# A minibinder against the molybdopterin synthase catalytic subunit

The starting design was a 64-residue minibinder directed at the catalytic subunit of bacterial molybdopterin synthase. All structures and outcomes here were computed, and none was confirmed by experiment.

Target sequence: MKKIFTQREPIEIGLILAENSMPHDGSDVVFIGKVRNNSRSKEVLFIDYEIYDSMAIKEMSKIADEAIEKWNLSRVIIVHRYGRVNIGEASIVIITSSPHREESYSGSRYIIDEIKKRVPIWKKEYYTDGSEWIGDRN

Starting design: GYEMEVEKEYDEEYDFYYYLASVVNEKGYSIDFSLPITEHNPDMTLEDFAEIVEEMIEEILENQ

This is the structural model for those sequences.
């Protein structure tokens, strides 16, 4: 089973996991990518993600299909947020499920690594001093 | 006005290259724009990236 989508709203991980109820699965692996301060030594206030291209959803879907084929995953769920995501909030959640944990870990790692490399998602990082950028026009 | 520096950067955690624009206005407020270099933008140059960021900045300023 495969579910790939984007949303503006915070990701409800508990609800997603409640739907991930497969009788033969022995593992669920959950990857949570969160907005954090970066190595550029600035305090991030939020990131504005731009994902309005159906290409991004298609590419994530291809990556999920590859992981399913490689590790015989029973399900893959990928949720990426768009718009404003505050520090500490999840920007992406990836769920992989299989009978055994090794395949779920391998699938999870593959999916996030390939998303970073293959999916062109714009990031606009606003820093604590940068929040005044837009308001100064008034 | 604003100042903009653009460069190609490497993300060590996920092992990929991206374009980065560090944009600062006259008061010192800043925004970073970044885009992964992927098979979906193989012909994009640093100059092309900079032009797109300039358009995005103009849109941000227009929406105040």
């Amino acid at each position: 089973m495969k579910k790939i989508f984007t949303q503006r709203e915070p990701i409800e991980i508990g609800l997603i996991l409640a739907e991930n109820s497969m009788p033969h699965d022995g593992s669920d692996v959950v990857f949570i990518g969160k907005v954090r301060n970066n190595s550029r030594s600035k305090e991030v206030l939020f990131i504005d993600y731009e994902i309005y291209d159906s290409m991004a959803i298609k590419e994530m879907s291809k990556i999920a299909d590859e992981a399913i084929e490689k590790w015989n995953l029973s399900r893959v769920i990928i949720v990426h947020r768009y718009g404003r995501v505050n520090i500490g909030e999840a920007s992406i959640v990836i769920i992989t499920s299989s009978p055994h944990r090794e395949e779920s870990y391998s699938g999870s790692r593959y999916i996030i690594d390939e998303i970073k490399k293959r999916v062109p998602i714009w990031k606009k990082e606003y820093y604590t001093d940068g929040s005044e950028w837009i308001g100064d026009r008034n | 006005g604003y100042e903009m520096e653009v460069e190609k950067e490497y993300d060590e955690e996920y092992d990929f290259y991206y374009y980065l624009a560090s944009v600062v206005n006259e008061k010192g407020y800043s925004i970073d724009f970044s885009l992964p270099i992927t098979e979906h933008n193989p012909d994009m140059t640093l100059e092309d990236f900079a032009e797109i960021v300039e358009e995005m900045i103009e849109e941000i300023l227009e929406n105040q």

The binder's third strand paired with a target strand through backbone hydrogen bonds, from Asp32 to target Glu125 and from Ser34 to target Lys123. Binder Leu35 and four helix residues surrounded target Trp122. On one side, binder Tyr14 and Phe16 rested against the target helix carrying Lys116. On the other, several binder residues gathered around target Trp133. All substitutions below are in the binder.

## The paired strand and its flanks

Following p.Lys27Arg + p.Leu35Met, the target was predicted to be bound far worse than by the running best, then the starting design. Loop residue Lys27 had made no steady contact, whereas Leu35 had rested on target Pro120 and Trp122. The mutant had no reliable pose. A flexible methionine may have filled that space poorly, but neither substitution was tested alone.

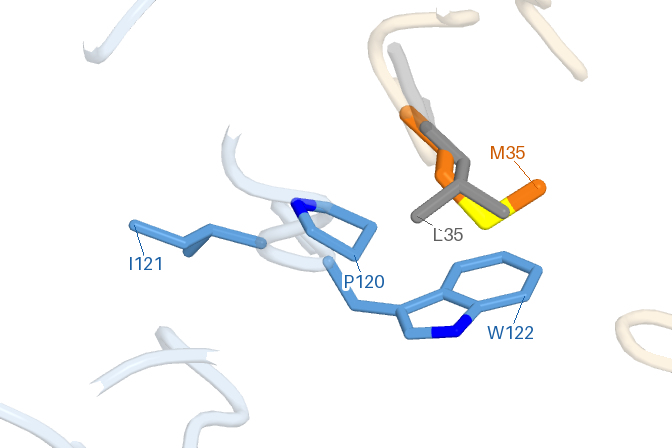
p.Leu35Met overlaid on the earlier pose near target Pro120 and Trp122, with the old side chain gray, the new one orange and target residues blue. The close-ups each come from a single predicted structure, whose polar contacts are dashed; the text counts only contacts that most of the models share.

The computed result for p.Phe33His + p.Gln64Glu was severely impaired binding. Phe33 had lain against target Lys124, and the terminal Gln64 had hydrogen-bonded to the backbone of target Trp133. The pair made the strand more polar and removed a side-chain hydrogen-bond donor. Either could explain why no convincing complex emerged.

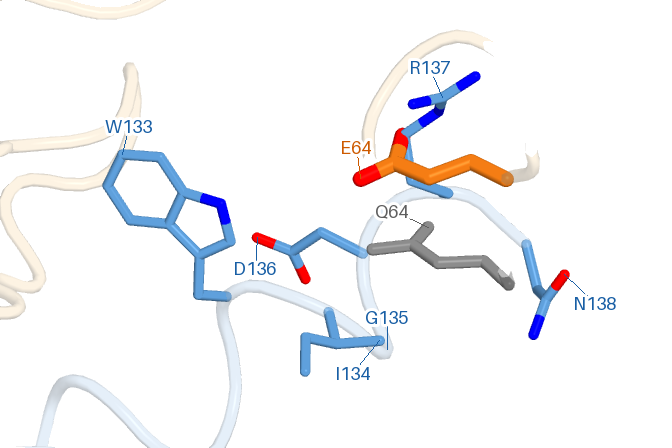
p.Gln64Glu overlaid near target Trp133 to Asn138.

The p.Phe16Gly + p.Phe33Pro variant was predicted to be a much poorer binder. Its placement was uncertain. Glycine removed the ring that had covered target Lys116 and Lys117, while proline, which lacks a backbone NH, probably distorted the paired strand beside target Lys124.

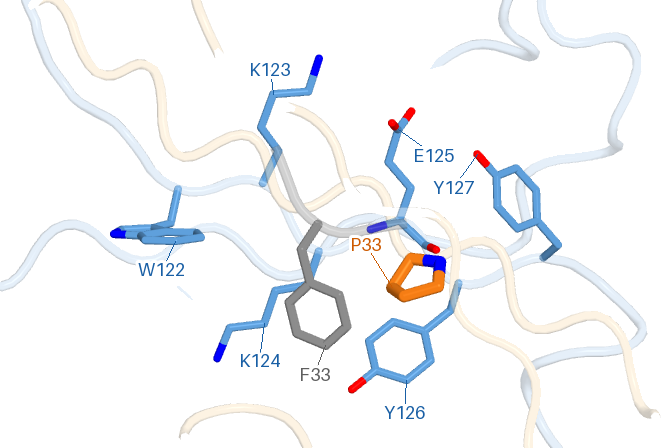
p.Phe33Pro overlaid beside target Trp122 to Tyr127.

With p.Tyr18Met in place, the binder was predicted to underperform the running best. Tyr18, on the second strand, had only grazed target Arg40, and methionine made no lasting contact. So small a change in contacts did not clearly explain the loss.

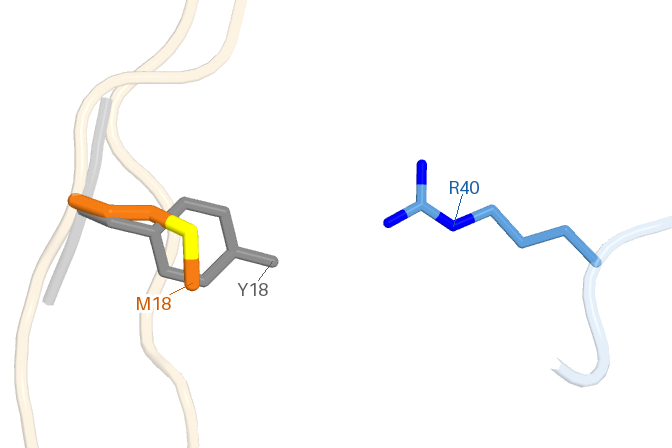
p.Tyr18Met near target Arg40.

Following p.His40Asp, predicted binding fell far below that of the running best. Binder His40 had reached from a loop to target Met55, Glu59 and Pro120, hydrogen-bonding to the glutamate. The mutant could not be placed with confidence. Aspartate presumably lost the ring's packing and set a negative charge against target Glu59.

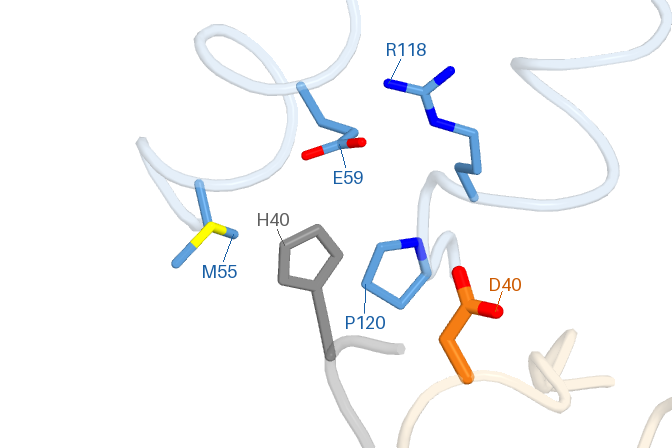
p.His40Asp overlaid near target Met55, Glu59, Arg118 and Pro120.

## Around target Trp133 and Arg40

Modelling of p.Ile31Leu + p.Ile60Val gave greatly impaired binding. Strand residue Ile31 had contacted target Lys124, Tyr126 and Trp133, while helix residue Ile60 only brushed the latter two. No dependable pose remained, and the contacts did not reveal why two conservative substitutions cost so much.

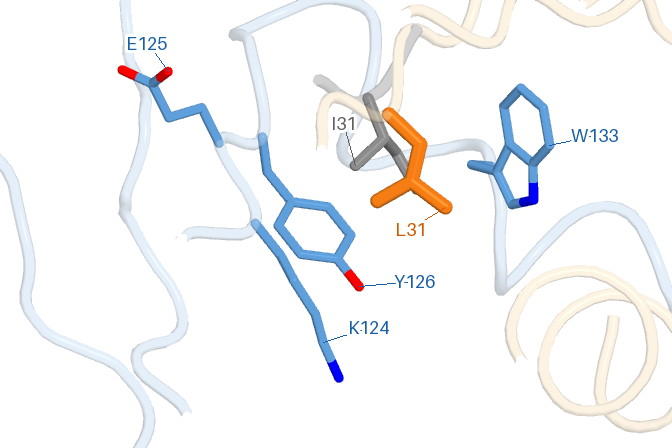
p.Ile31Leu overlaid near target Lys124, Tyr126 and Trp133.

For p.Asn25Met + p.Ile31Tyr, the computed verdict was a far weaker binder. Both original side chains had touched target Trp133, and both replacements were larger. Crowding could explain the lack of a settled pose, although the two effects were not separated.

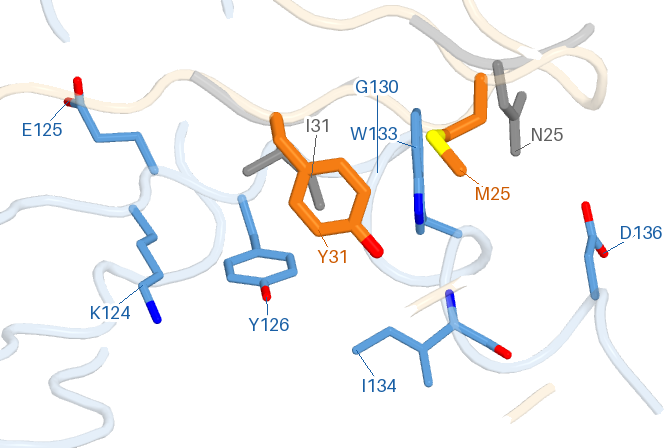
p.Asn25Met + p.Ile31Tyr overlaid near target Lys124, Tyr126 and Trp133.

With p.Leu20Lys + p.Asn25Trp in place, the binder was expected to fall well short of the running best. No trustworthy complex was obtained. Leu20 had lain against target Arg40, where lysine would bring like charges together. Tryptophan at position 25 also added considerable bulk beside target Trp133.

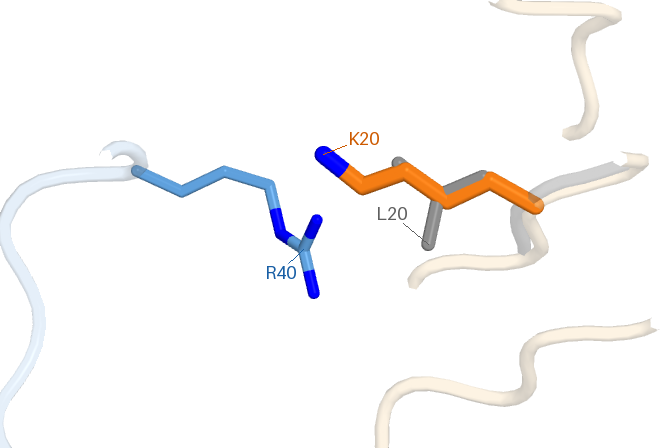
p.Leu20Lys overlaid near target Arg40.

## Beside target Pro120 and Lys116

Following p.Ser34Asp + p.Pro36Val, the target was predicted to be bound much more weakly. Ser34 had paired with target Lys123 through the backbone, and Pro36 had sat against target Pro120. The mutant had no clear pose. Aspartate is a poor strand former and valine lacks proline's rigidity, so either may have loosened this end of the strand.

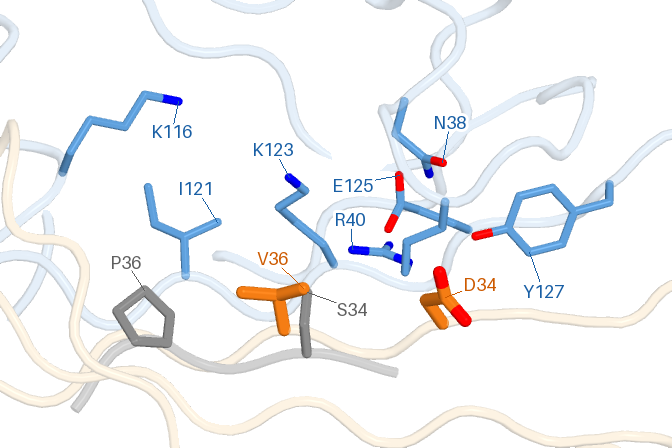
p.Ser34Asp + p.Pro36Val overlaid near target Arg40, Ile121, Lys123 and Glu125.

The prediction for p.Tyr14Asp + p.Phe16Tyr was sharply impaired binding, with no reliable placement. Tyr14 had covered target Ile112 and Lys116, and Phe16 had covered target Lys116 and Lys117. Tyrosine preserved the ring at position 16, making the small, charged aspartate the likelier cause.

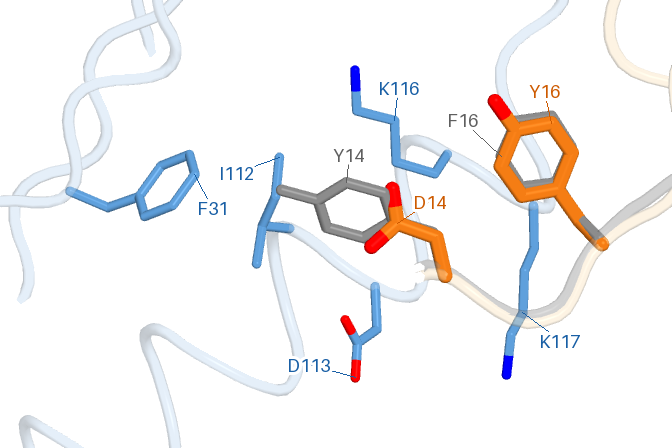
p.Tyr14Asp + p.Phe16Tyr overlaid near target Ile112, Asp113, Lys116 and Lys117.

The p.Glu13Tyr + p.Leu35Met variant was computed to be a greatly impaired binder, and its pose was unresolved. Loop residue Glu13 had no regular partner on the target. Methionine at position 35 had now failed alongside two different peripheral substitutions, which suggested, without proving, a poor fit against target Pro120 and Trp122.

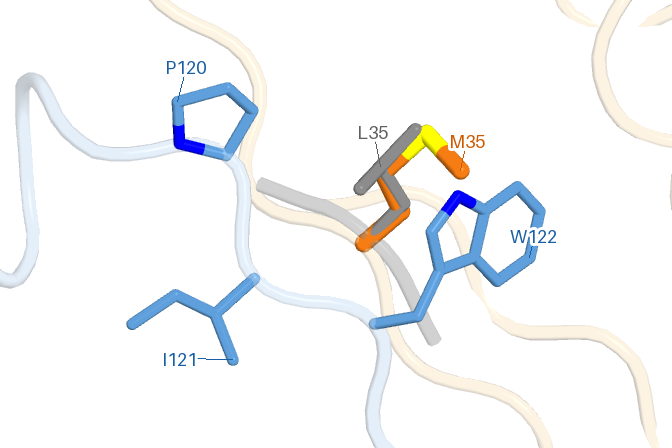
p.Leu35Met overlaid near target Pro120, Ile121 and Trp122.

## The binder helix and its neighbours

With p.Asn25Asp + p.Ile57Leu in place, the binder was predicted to underperform the running best by a wide margin. Asn25 had rested on target Trp133, which helix residue Ile57 only skimmed. No credible pose was found. A new negative charge near target Asp136 may have contributed, as may altered helix packing.

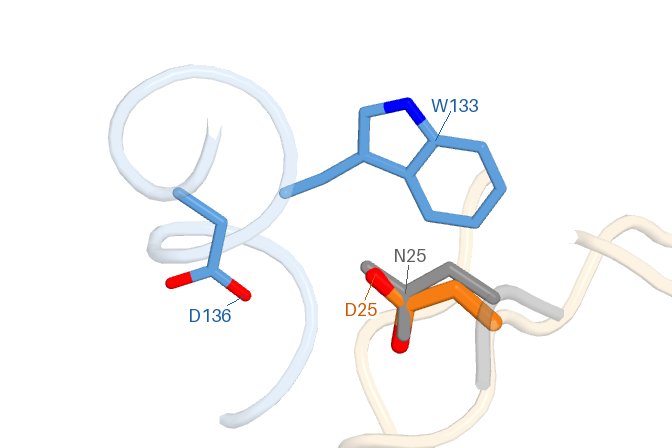
p.Asn25Asp overlaid near target Trp133 and Asp136.

Following p.Met56Gln, the target was predicted to be bound better than by the running best. Met56 had packed against target Trp122 and Lys124. Glutamine instead hydrogen-bonded to the lysine, and binder Phe33 gained contact with the tryptophan. An amide of similar length apparently suited this boundary between an aromatic ring and a charged group. The mutant became the running best.

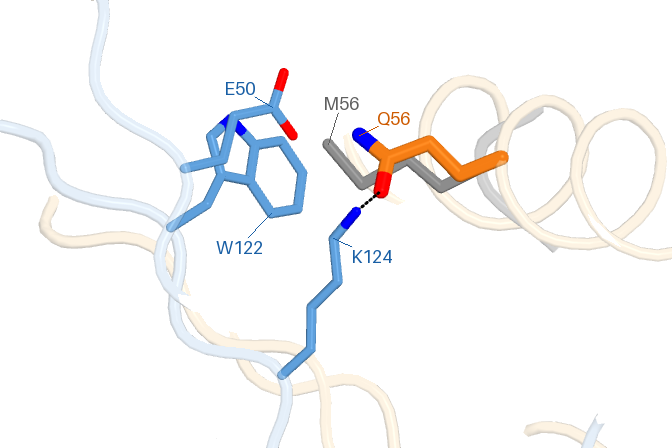
p.Met56Gln near target Glu50, Trp122 and Lys124.

Modelling of p.Leu35Ile + p.Ile60Phe showed essentially unaltered binding. Isoleucine kept leucine's contacts with target Pro120 and Trp122. Position 60 went from grazing target Tyr126 to packing on target Trp133, but binder Val23 and Ile57 lost that tryptophan, and Phe33 lost target Trp122. Gains and losses seemed to cancel, and neither substitution was kept.

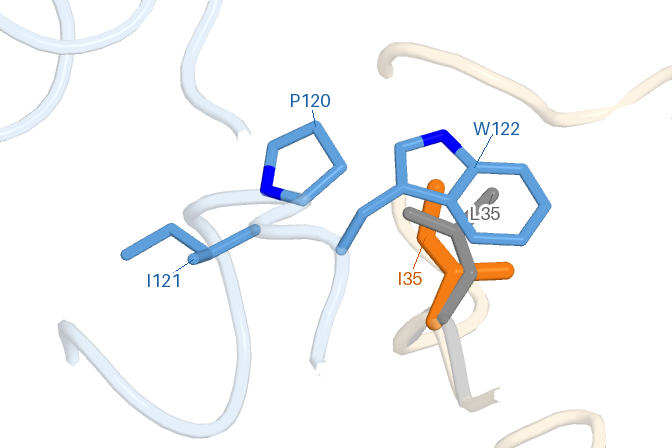
p.Leu35Ile near target Pro120, Ile121 and Trp122.

## The strand beside target Tyr126

For p.Tyr29Ala + p.Ile31Ala, the computed verdict was an improved binder. Ala29 kept the tyrosine's packing and backbone hydrogen bond with target Trp133 and added target Ser131. Ala31 still touched target Tyr126 and Trp133. Binder Phe33 exchanged target Trp122 for Tyr126, while Asn25 and Ser34 gained hydrogen bonds to the backbones of target Glu132 and Lys123, respectively. Smaller side chains may have let the strands settle together. Both substitutions entered the running best.

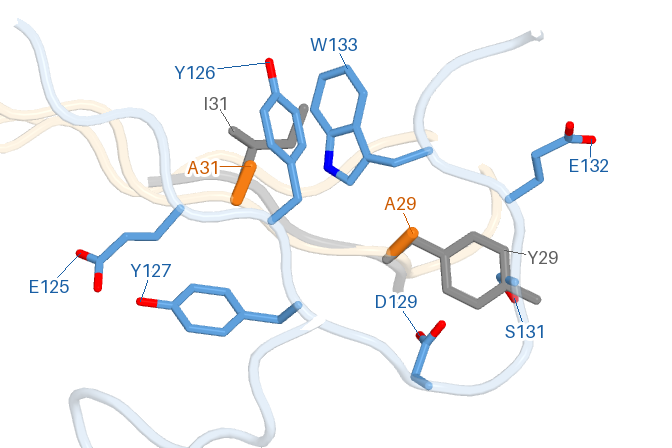
p.Tyr29Ala + p.Ile31Ala near target Tyr126, Ser131, Glu132 and Trp133.

With p.Phe16Tyr + p.Ala29Leu in place, the binder was predicted to outperform the running best. Tyr16 kept phenylalanine's contacts with target Lys116 and Lys117. Leu29 gave up alanine's contacts with target Ser131 and Trp133 for packing on target Tyr126, and binder Ser30 gained target Tyr127. Binder Val23 and Asn25 lost target Trp133, and Asn25 also lost its hydrogen bond. Packing along the paired strand may have outweighed these losses, though neither substitution could be credited alone. Both were carried forward.

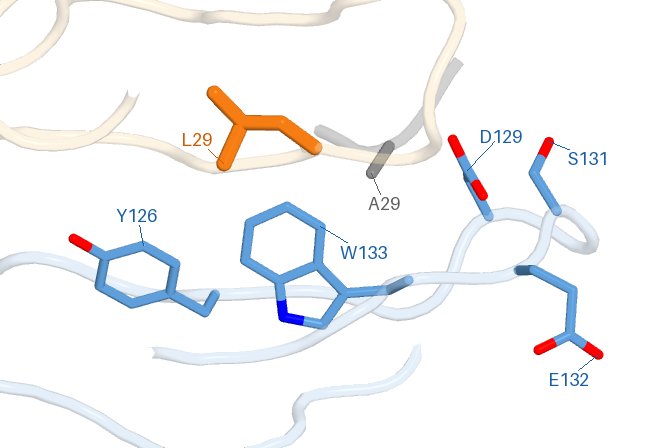
p.Ala29Leu near target Tyr126, Ser131 and Trp133.

## The edges of the interface

Following p.Gln64Val, the target was predicted to be bound worse than by the running best. Gln64 by then had no steady contact, whereas valine reached target Ile134. Binder Asn25 and Ala31 picked up target Trp133, and Leu29 moved from target Tyr126 to Glu132. Losing the Tyr126 contact may have cost more than the new contacts supplied. Glutamine was retained.

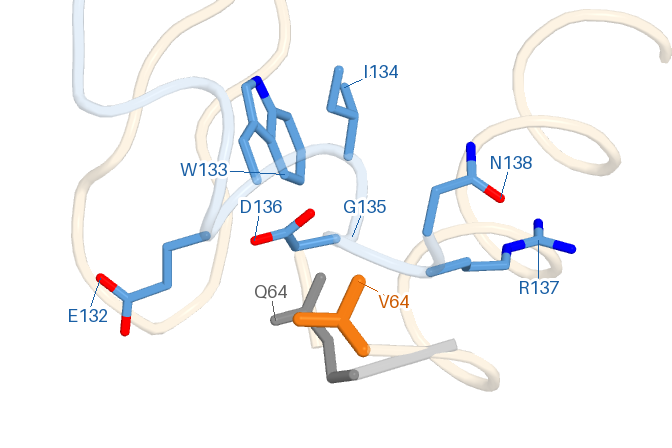
p.Gln64Val near target Glu132 to Asn138.

The computed result for p.Tyr16Trp was severely impaired binding. Tyrosine had lain against target Lys116 and Lys117, but the mutant had no dependable pose. Since phenylalanine and tyrosine both fitted, the double ring was probably too large or wrongly shaped for this site.

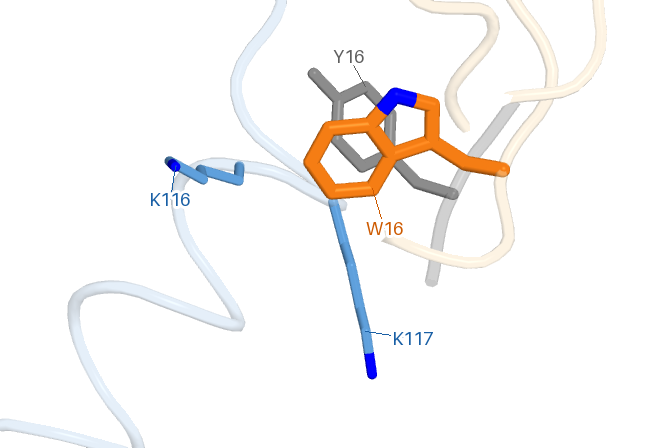
p.Tyr16Trp near target Lys116 and Lys117.

## What the target favored

The best design overall carried p.Phe16Tyr + p.Tyr29Leu + p.Ile31Ala + p.Met56Gln. It was predicted to bind far better than the starting design, with a confidently modelled interface.

Final design: GYEMEVEKEYDEEYDYYYYLASVVNEKGLSADFSLPITEHNPDMTLEDFAEIVEEQIEEILENQ

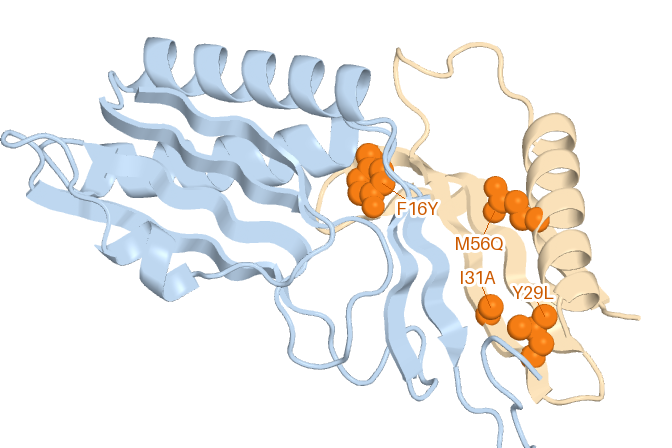
The final complex, with the target pale blue, the binder pale orange and side chains that differ from the start as orange spheres.

The predictions favored a binder strand paired through Ser30, Asp32 and Ser34 with target Tyr127, Glu125 and Lys123, with Asp32 also forming salt bridges to target Arg40 and Lys42. Binder Leu29, a small Ala31 and an aromatic Phe33 met target Tyr126. Leucine or isoleucine at position 35, with Phe49, Ile52 and Val53, gave target Trp122 a nonpolar cover, while Gln56 supplied a polar partner for target Lys124. At the flanks, the models favored single aromatic rings at binder positions 14 and 16 against target Lys116, and histidine at 40 beside target Glu59.

The clearest substitutions to avoid, each predicted to weaken binding on its own, were tryptophan at binder position 16, aspartate at 40, methionine at 18 and valine at 64. Methionine at 35, proline at 33, lysine at 20 and replacements of Asn25 were disfavored only in pairs. Extra contacts around target Trp133 did not reliably improve predicted binding.